The binder covered an exposed strand edge and a broad, largely hydrophobic surface beside it on the target, a Coenzyme Q-binding protein COQ10 START domain-containing protein from Dimargaritaceae. This 74-residue minibinder paired its first strand with that edge, while two more strands and a helix supplied side-chain contacts. All structures and outcomes here were computed, and none was tested experimentally.

Target sequence: MLDWVSFSQEEFYNVVVDVAQYRHFVPWCTDSVVHGIPRESSAVCSVPEAKGTEISRCISHADLGIGFKAFKETYTSQVISESPWKVQAIAHDASIFRRLVTSWEFIPYTCIPPTTLARLSQRHIMNSKIHADYKCLVRFGIDFELNSVLYSQVADLFFNQVCKEMSHAFTSRCKQVYGQR

Starting binder: QKAIRYNIEIVILFPDDGDDADVFITFRKKDSKDNHDDDDEYQSFRFRINPKDVLDFVFEAASAFIIAFIILFL

Predicted complex (target, then binder):
Amino acid sequence: MLDWVSFSQEEFYNVVVDVAQYRHFVPWCTDSVVHGIPRESSAVCSVPEAKGTEISRCISHADLGIGFKAFKETYTSQVISESPWKVQAIAHDASIFRRLVTSWEFIPYTCIPPTTLARLSQRHIMNSKIHADYKCLVRFGIDFELNSVLYSQVADLFFNQVCKEMSHAFTSRCKQVYGQR
Amino acid sequence: QKAIRYNIEIVILFPDDGDDADVFITFRKKDSKDNHDDDDEYQSFRFRINPKDVLDFVFEAASAFIIAFIILFL
């Protein structure tokens, strides 16, 4: 069942690296076509927690489509994967974005630095002790720059309000859906 | 020209015992000209989620955040 995700590093990686399936489950994704022949090579993993582990790096390209109401845009991303640690998608000059980078990193518990867990605890009081009971850490990141100085200035003015509204919406939704157990 | 970079980071810790996963979300804004820590603006929060829902949540949250920025300019 693809809608049930195991907790292992490799199983998370295998779901995320399959970009061709995104149009079936990623919100607002209307098109996801992987094209060309992937280029594979041996490389040193770029994930710091992998501590220089040698991995298989694959570079491929995918056409991604985003649709929301009347808005529709298609762009090409370079997909770089480092099995089973990382999947990264890089797009330039796509719609309103000068640069859009999404990154997934999957870190087995034995590789998580204790300082990482301590830093997360400092930001929030955790209900239970930080302990060696975790199986996996998943890190998802989006980095972007807007295509226009005007867009950047407007986004800068509203950044805090957008973050507050999104934080409230996610907290409310999680309490409504999950926190009532 | 001066560019502002935006970053969203979601860190998810999956417990070994099948309990709920811990999710940490951080929003950052950076001036691309000078990338000092004191120039970073961020907000963060934490919550817990059933592990089976994590992938759906992450894609949903990332898409909603990106769409919110797009809507600001449409």

Each candidate added binder mutations to the baseline, the best design so far, and was compared with it.

The first candidate, P15W, replaced a first-strand proline resting on target Tyr134. Computed binding went down. The tryptophan kept the same partner, so the contacts did not explain the loss.

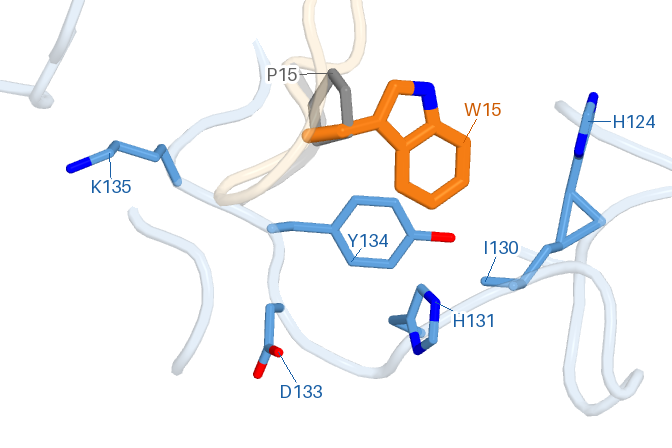
P15W near target Asp133 and Tyr134, with the old side chain gray, the new one orange and target residues blue. These views use one predicted model apiece and draw its polar contacts as dashes; only those that persist from model to model count as bonds in the text.

N7Q/R46D changed a first-strand asparagine hydrogen-bonded to target Ile142 and Asp143, and a third-strand arginine lying against target His124 and Met126. The pair was expected to enhance affinity and became the baseline. Binder Gln7 only grazed its partners and Asp46 retained target His124, while binder Arg5 gained a salt bridge to target Asp143. That bridge may have helped, but neither mutation was tested alone.

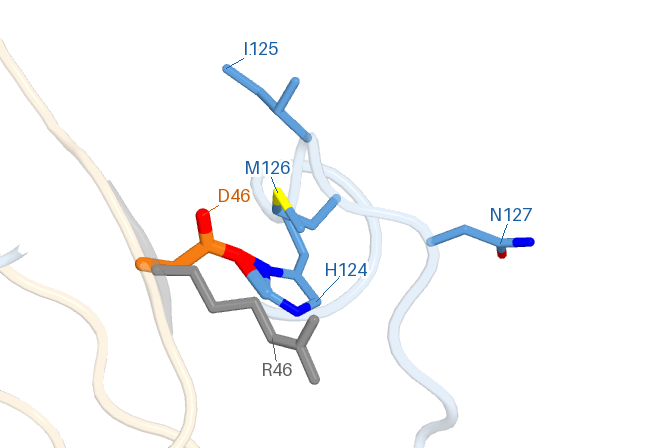
R46D beside target His124 and Met126.

F27V shortened a second-strand side chain that touched target Cys163. The modelled interaction got weaker. Valine still reached target Cys163 and added Phe159, but probably filled this hydrophobic space less well than the ring.

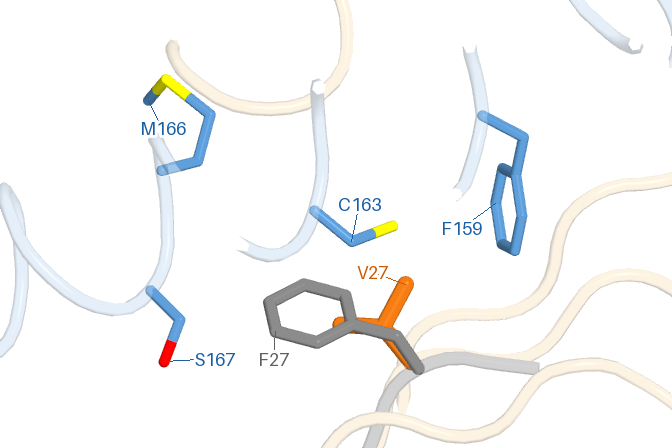
F27V with target Phe159 and Cys163.

Near the helix's end, F73A removed a ring nestled among target Ile96, Leu146, Tyr151 and Val154. Computed binding was about the same, and the baseline stayed. Alanine kept only target Ile96 and Tyr151, suggesting that the ring's extra packing contributed little.

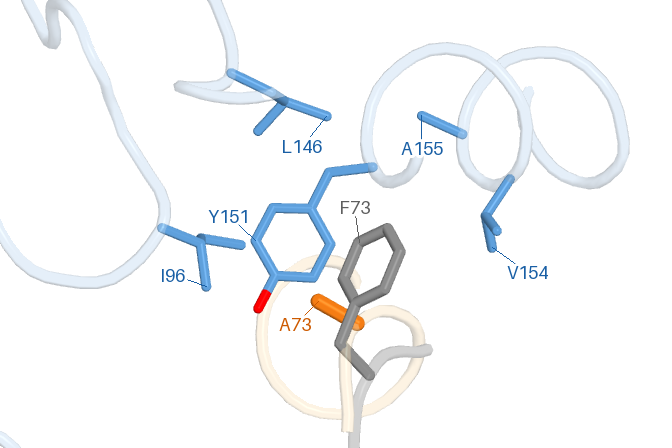
F73A among target Ile96, Leu146, Tyr151 and Val154.

D46Y revisited the aspartate next to target His124. Predicted affinity hardly moved, so aspartate was retained. Tyrosine touched the same histidine, implying that a negative charge was not essential here.

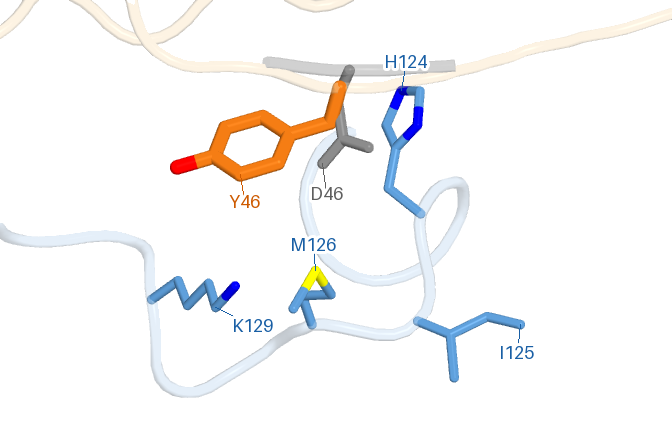
D46Y near target His124 and Ile125.

V11H/F27W altered a first-strand valine contacting target Leu137 and Arg139, along with the phenylalanine on target Cys163. This was predicted to destabilize the complex. Histidine lost target Leu137, while tryptophan added target Ser167. Either lost hydrophobic packing or an oversized ring could have been responsible.

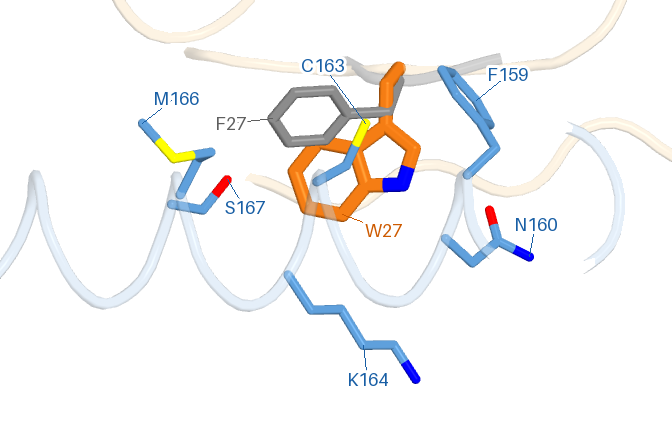
F27W beside target Cys163 and Ser167.

In R5K/L13F/P51E/D56N, the original arginine bridged to target Asp143, and the first-strand leucine sat among target Leu117, Leu120, Tyr134 and Leu137. The helix's proline and aspartate merely brushed target Val5 and Tyr178, respectively. Computed binding fell sharply. Lysine bridged to target Glu145 instead, phenylalanine kept leucine's partners, glutamate made little contact and asparagine made none consistently. Crowding around the new ring or the shifted bridge may have mattered, but no cause stood out.

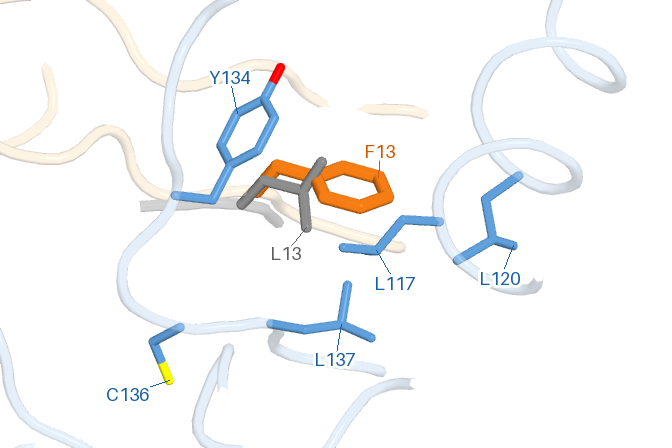
L13F among target Leu117, Leu120, Tyr134 and Leu137.

F24V/K29S trimmed two second-strand residues: a phenylalanine against target Leu120 and His124, and a lysine that touched target Phe159 and formed a salt bridge with Asp156. The candidate was expected to reduce affinity. Valine only skimmed target Arg123, and serine kept target Phe159 without the bridge. Both lost packing and lost charge pairing were plausible causes.

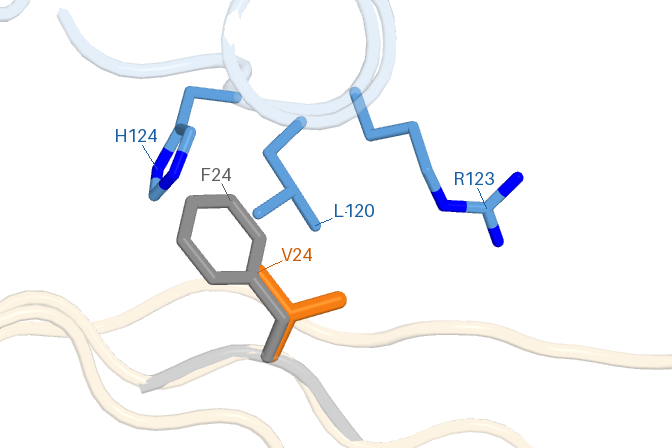
F24V near target Leu120, Arg123 and His124.

I12W/I70L changed a strand isoleucine whose backbone bonded to target Val138, and a helix isoleucine touching target Phe71, Ile96 and Phe97. The modelled interaction became much weaker. Tryptophan preserved the backbone bond and pressed against target Trp104, Val138 and Phe140, whereas leucine retained only target Phe71. Added contacts need not mean a better fit: the large ring may have crowded the interface while the helix lost packing.

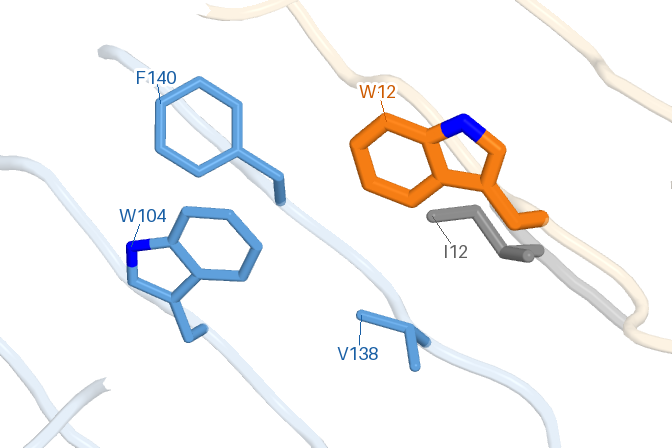
I12W with target Trp104, Val138 and Phe140.

L13K/K29E put a charge in place of the leucine among target Leu117, Leu120, Tyr134 and Leu137, and reversed the charge paired with target Asp156. It was predicted to destabilize the complex greatly. Binder Lys13 kept only target Tyr134, and binder Glu29 faced the similarly charged aspartate. Poorer hydrophobic packing and repulsion probably both contributed.

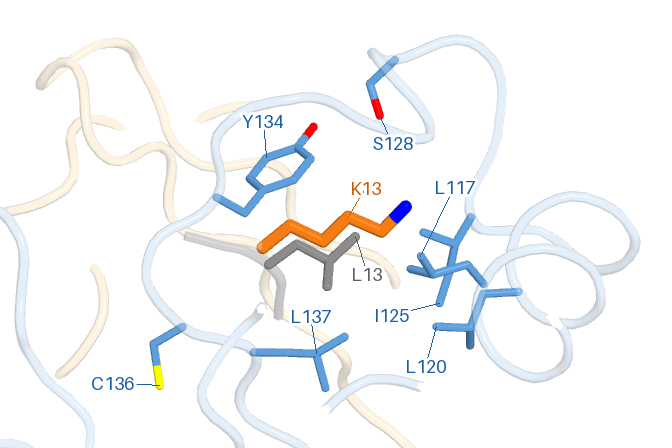
L13K near target Leu120, Tyr134 and Leu137.

Y6D/D19T/D22Q/F47M replaced a first-strand tyrosine that lay among target Phe144, Leu146, Ala155 and Phe159 and hydrogen-bonded to the target backbone. The two aspartates lay near target His131, and the phenylalanine touched target Cys174. Computed binding dropped steeply. The binder could not be placed reliably, leaving no new contacts to interpret. Putting a charge into the tyrosine's hydrophobic site was one likely culprit.

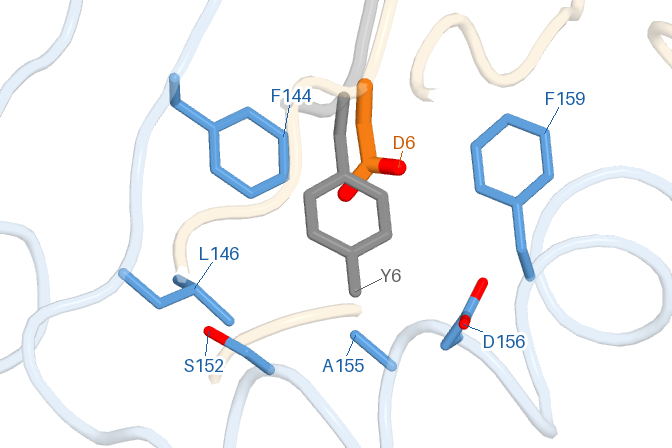
Y6D with target Phe144, Ala155 and Phe159.

On the helix, E60W replaced a glutamate that touched target Pro27 and formed a salt bridge with target Arg173. The modelled interaction got stronger, and this became the baseline. Tryptophan lay against target Pro27, Trp28, Ala169, Phe170 and Arg173. As the only mutation, it earned the credit, probably because its broad ring gained more from this mostly nonpolar patch than the bridge had offered.

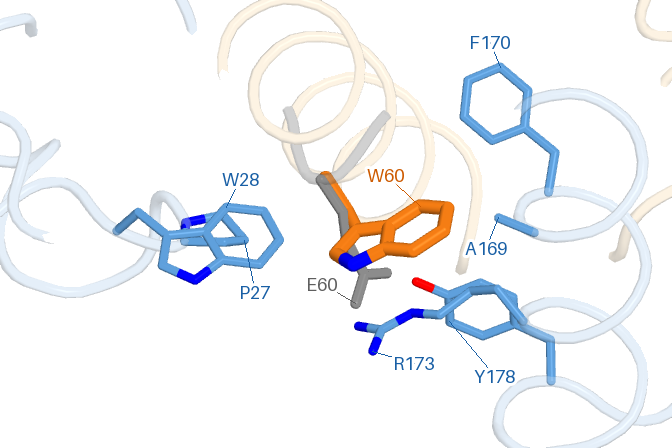
E60W among target Pro27, Trp28, Phe170 and Arg173.

Y6F/D16S/F24P/F27T changed the tyrosine bonded to the backbone of target Ser152 and Asp156, and a loop aspartate bridging to target Lys135. It also removed the rings on target Leu120 and His124 and on target Cys163, Met166 and Phe170. The combination was expected to reduce affinity severely. No dependable binding arrangement emerged. Losing the hydroxyl and rings may have hurt, as may proline, which lacks the backbone hydrogen used in strand pairing.

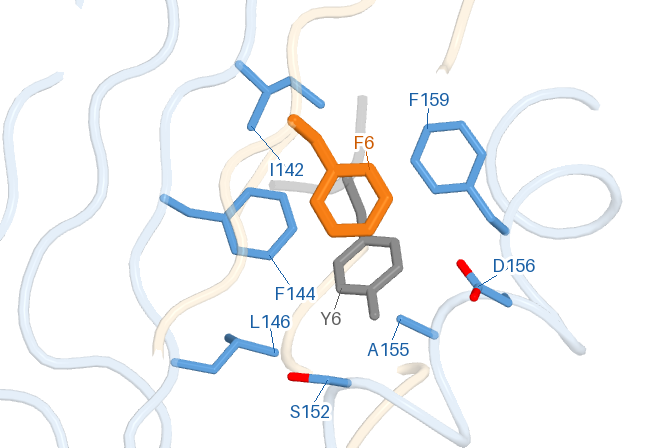
Y6F near target Phe144, Ser152 and Asp156.

A3R/V11E/D16N/I71E altered an alanine on target Glu145, the valine on target Leu120, Leu137 and Arg139, the aspartate beside target Asp133 and Lys135, and a helix isoleucine on target Phe68. It was predicted to stabilize the complex and was carried forward. Binder Glu11 and Glu71 formed salt bridges with target Arg119 and Lys69, respectively. Asparagine gave up the bridge to target Lys135 but gained contact with target Trp4 and a further hydrogen bond to Asp133, while arginine scarcely reached target Glu145. Better charge matching probably helped, though no mutation was isolated.

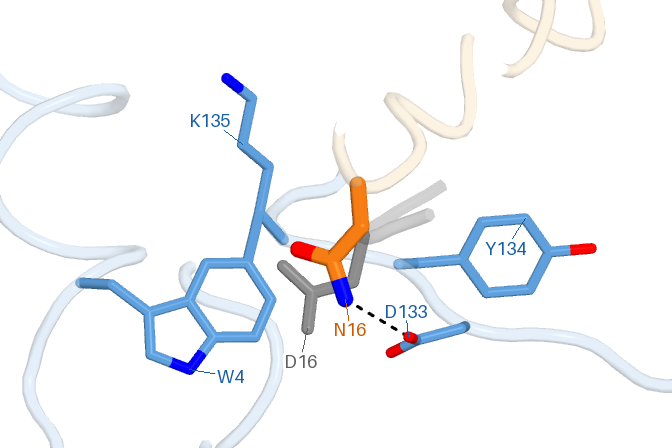
D16N beside target Trp4, Asp133 and Lys135.

Q1G/F24P replaced a terminal glutamine just reaching target Val149, and the phenylalanine now against target Leu120, Arg123, Ile125 and Met126. Computed binding went far down. Proline kept only target Arg123, the binder shifted, and its Tyr6 lost target Ala155 and Phe159. Lost packing and a distorted strand seemed likelier causes than the terminal change.

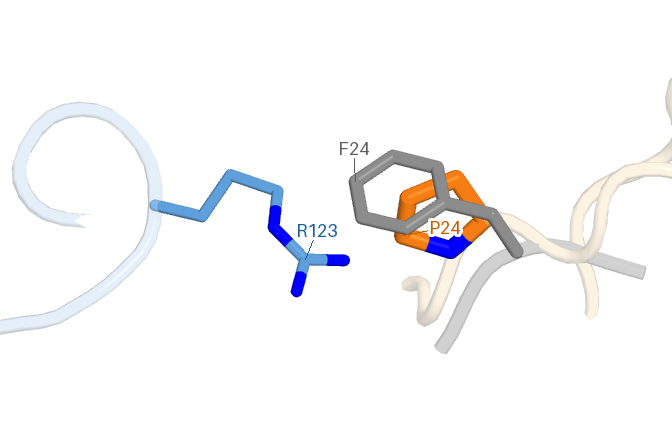
F24P near target Arg123, with the old binder overlaid on the new pose.

K33Q changed a loop lysine with no lasting target contact. The modelled interaction was essentially unchanged, and the baseline stood. Glutamine also found no steady partner, presumably because this position lay outside the interface.

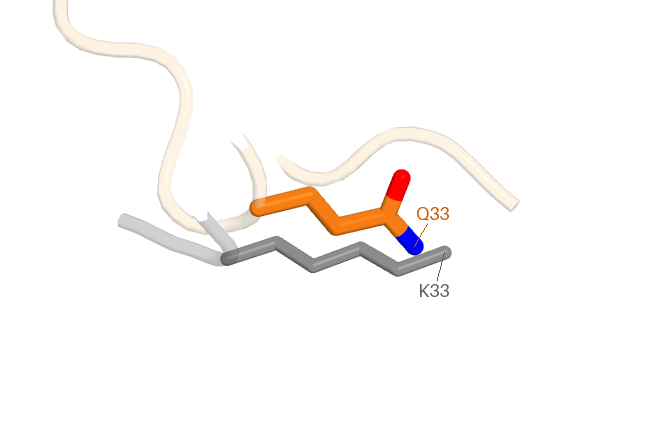
K33Q, with no target residue near enough to draw.

The best design overall carried A3R/N7Q/V11E/D16N/R46D/E60W/I71E. Its computed binding was far stronger than the starting binder's, and its interface was predicted with confidence.

Final binder: QKRIRYQIEIEILFPNDGDDADVFITFRKKDSKDNHDDDDEYQSFDFRINPKDVLDFVFWAASAFIIAFIELFL

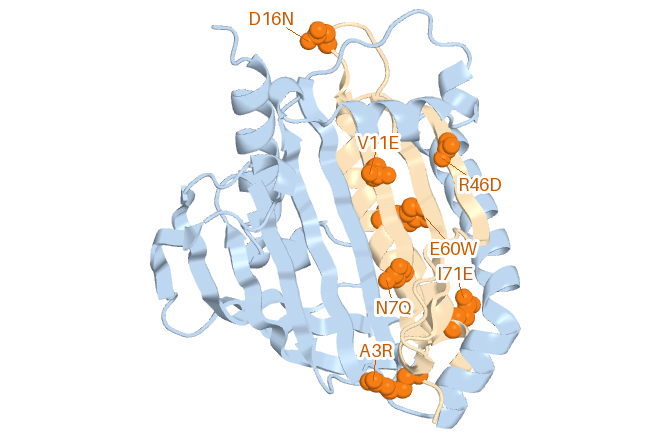
The final complex, with the target pale blue, the binder pale orange and side chains differing from the start as orange spheres.

The predictions favored a first strand paired with the target backbone from Lys135 to Phe144, with binder Tyr6, Leu13 and Phe14 covering hydrophobic sites. On the binder's second strand, they favored phenylalanines at 24 and 27, and Lys29 opposite target Asp156. The helix presented a hydrophobic face, including Leu55, Phe59, Phe69 and Ile70, with tryptophan at 60 the clearest single gain. Binder glutamates at 11 and 71, facing positive target residues, and asparagine at 16 were favored as part of a group, while positions 33, 46 and 73 tolerated the substitutions tried. The predictions disfavored tryptophan at binder position 15 and valine at 27. Less certainly, because these came in combinations, they argued against charge at 6 or 13, extra bulk at 12, 13 or 27, an acid at 29, and valine or proline at 24.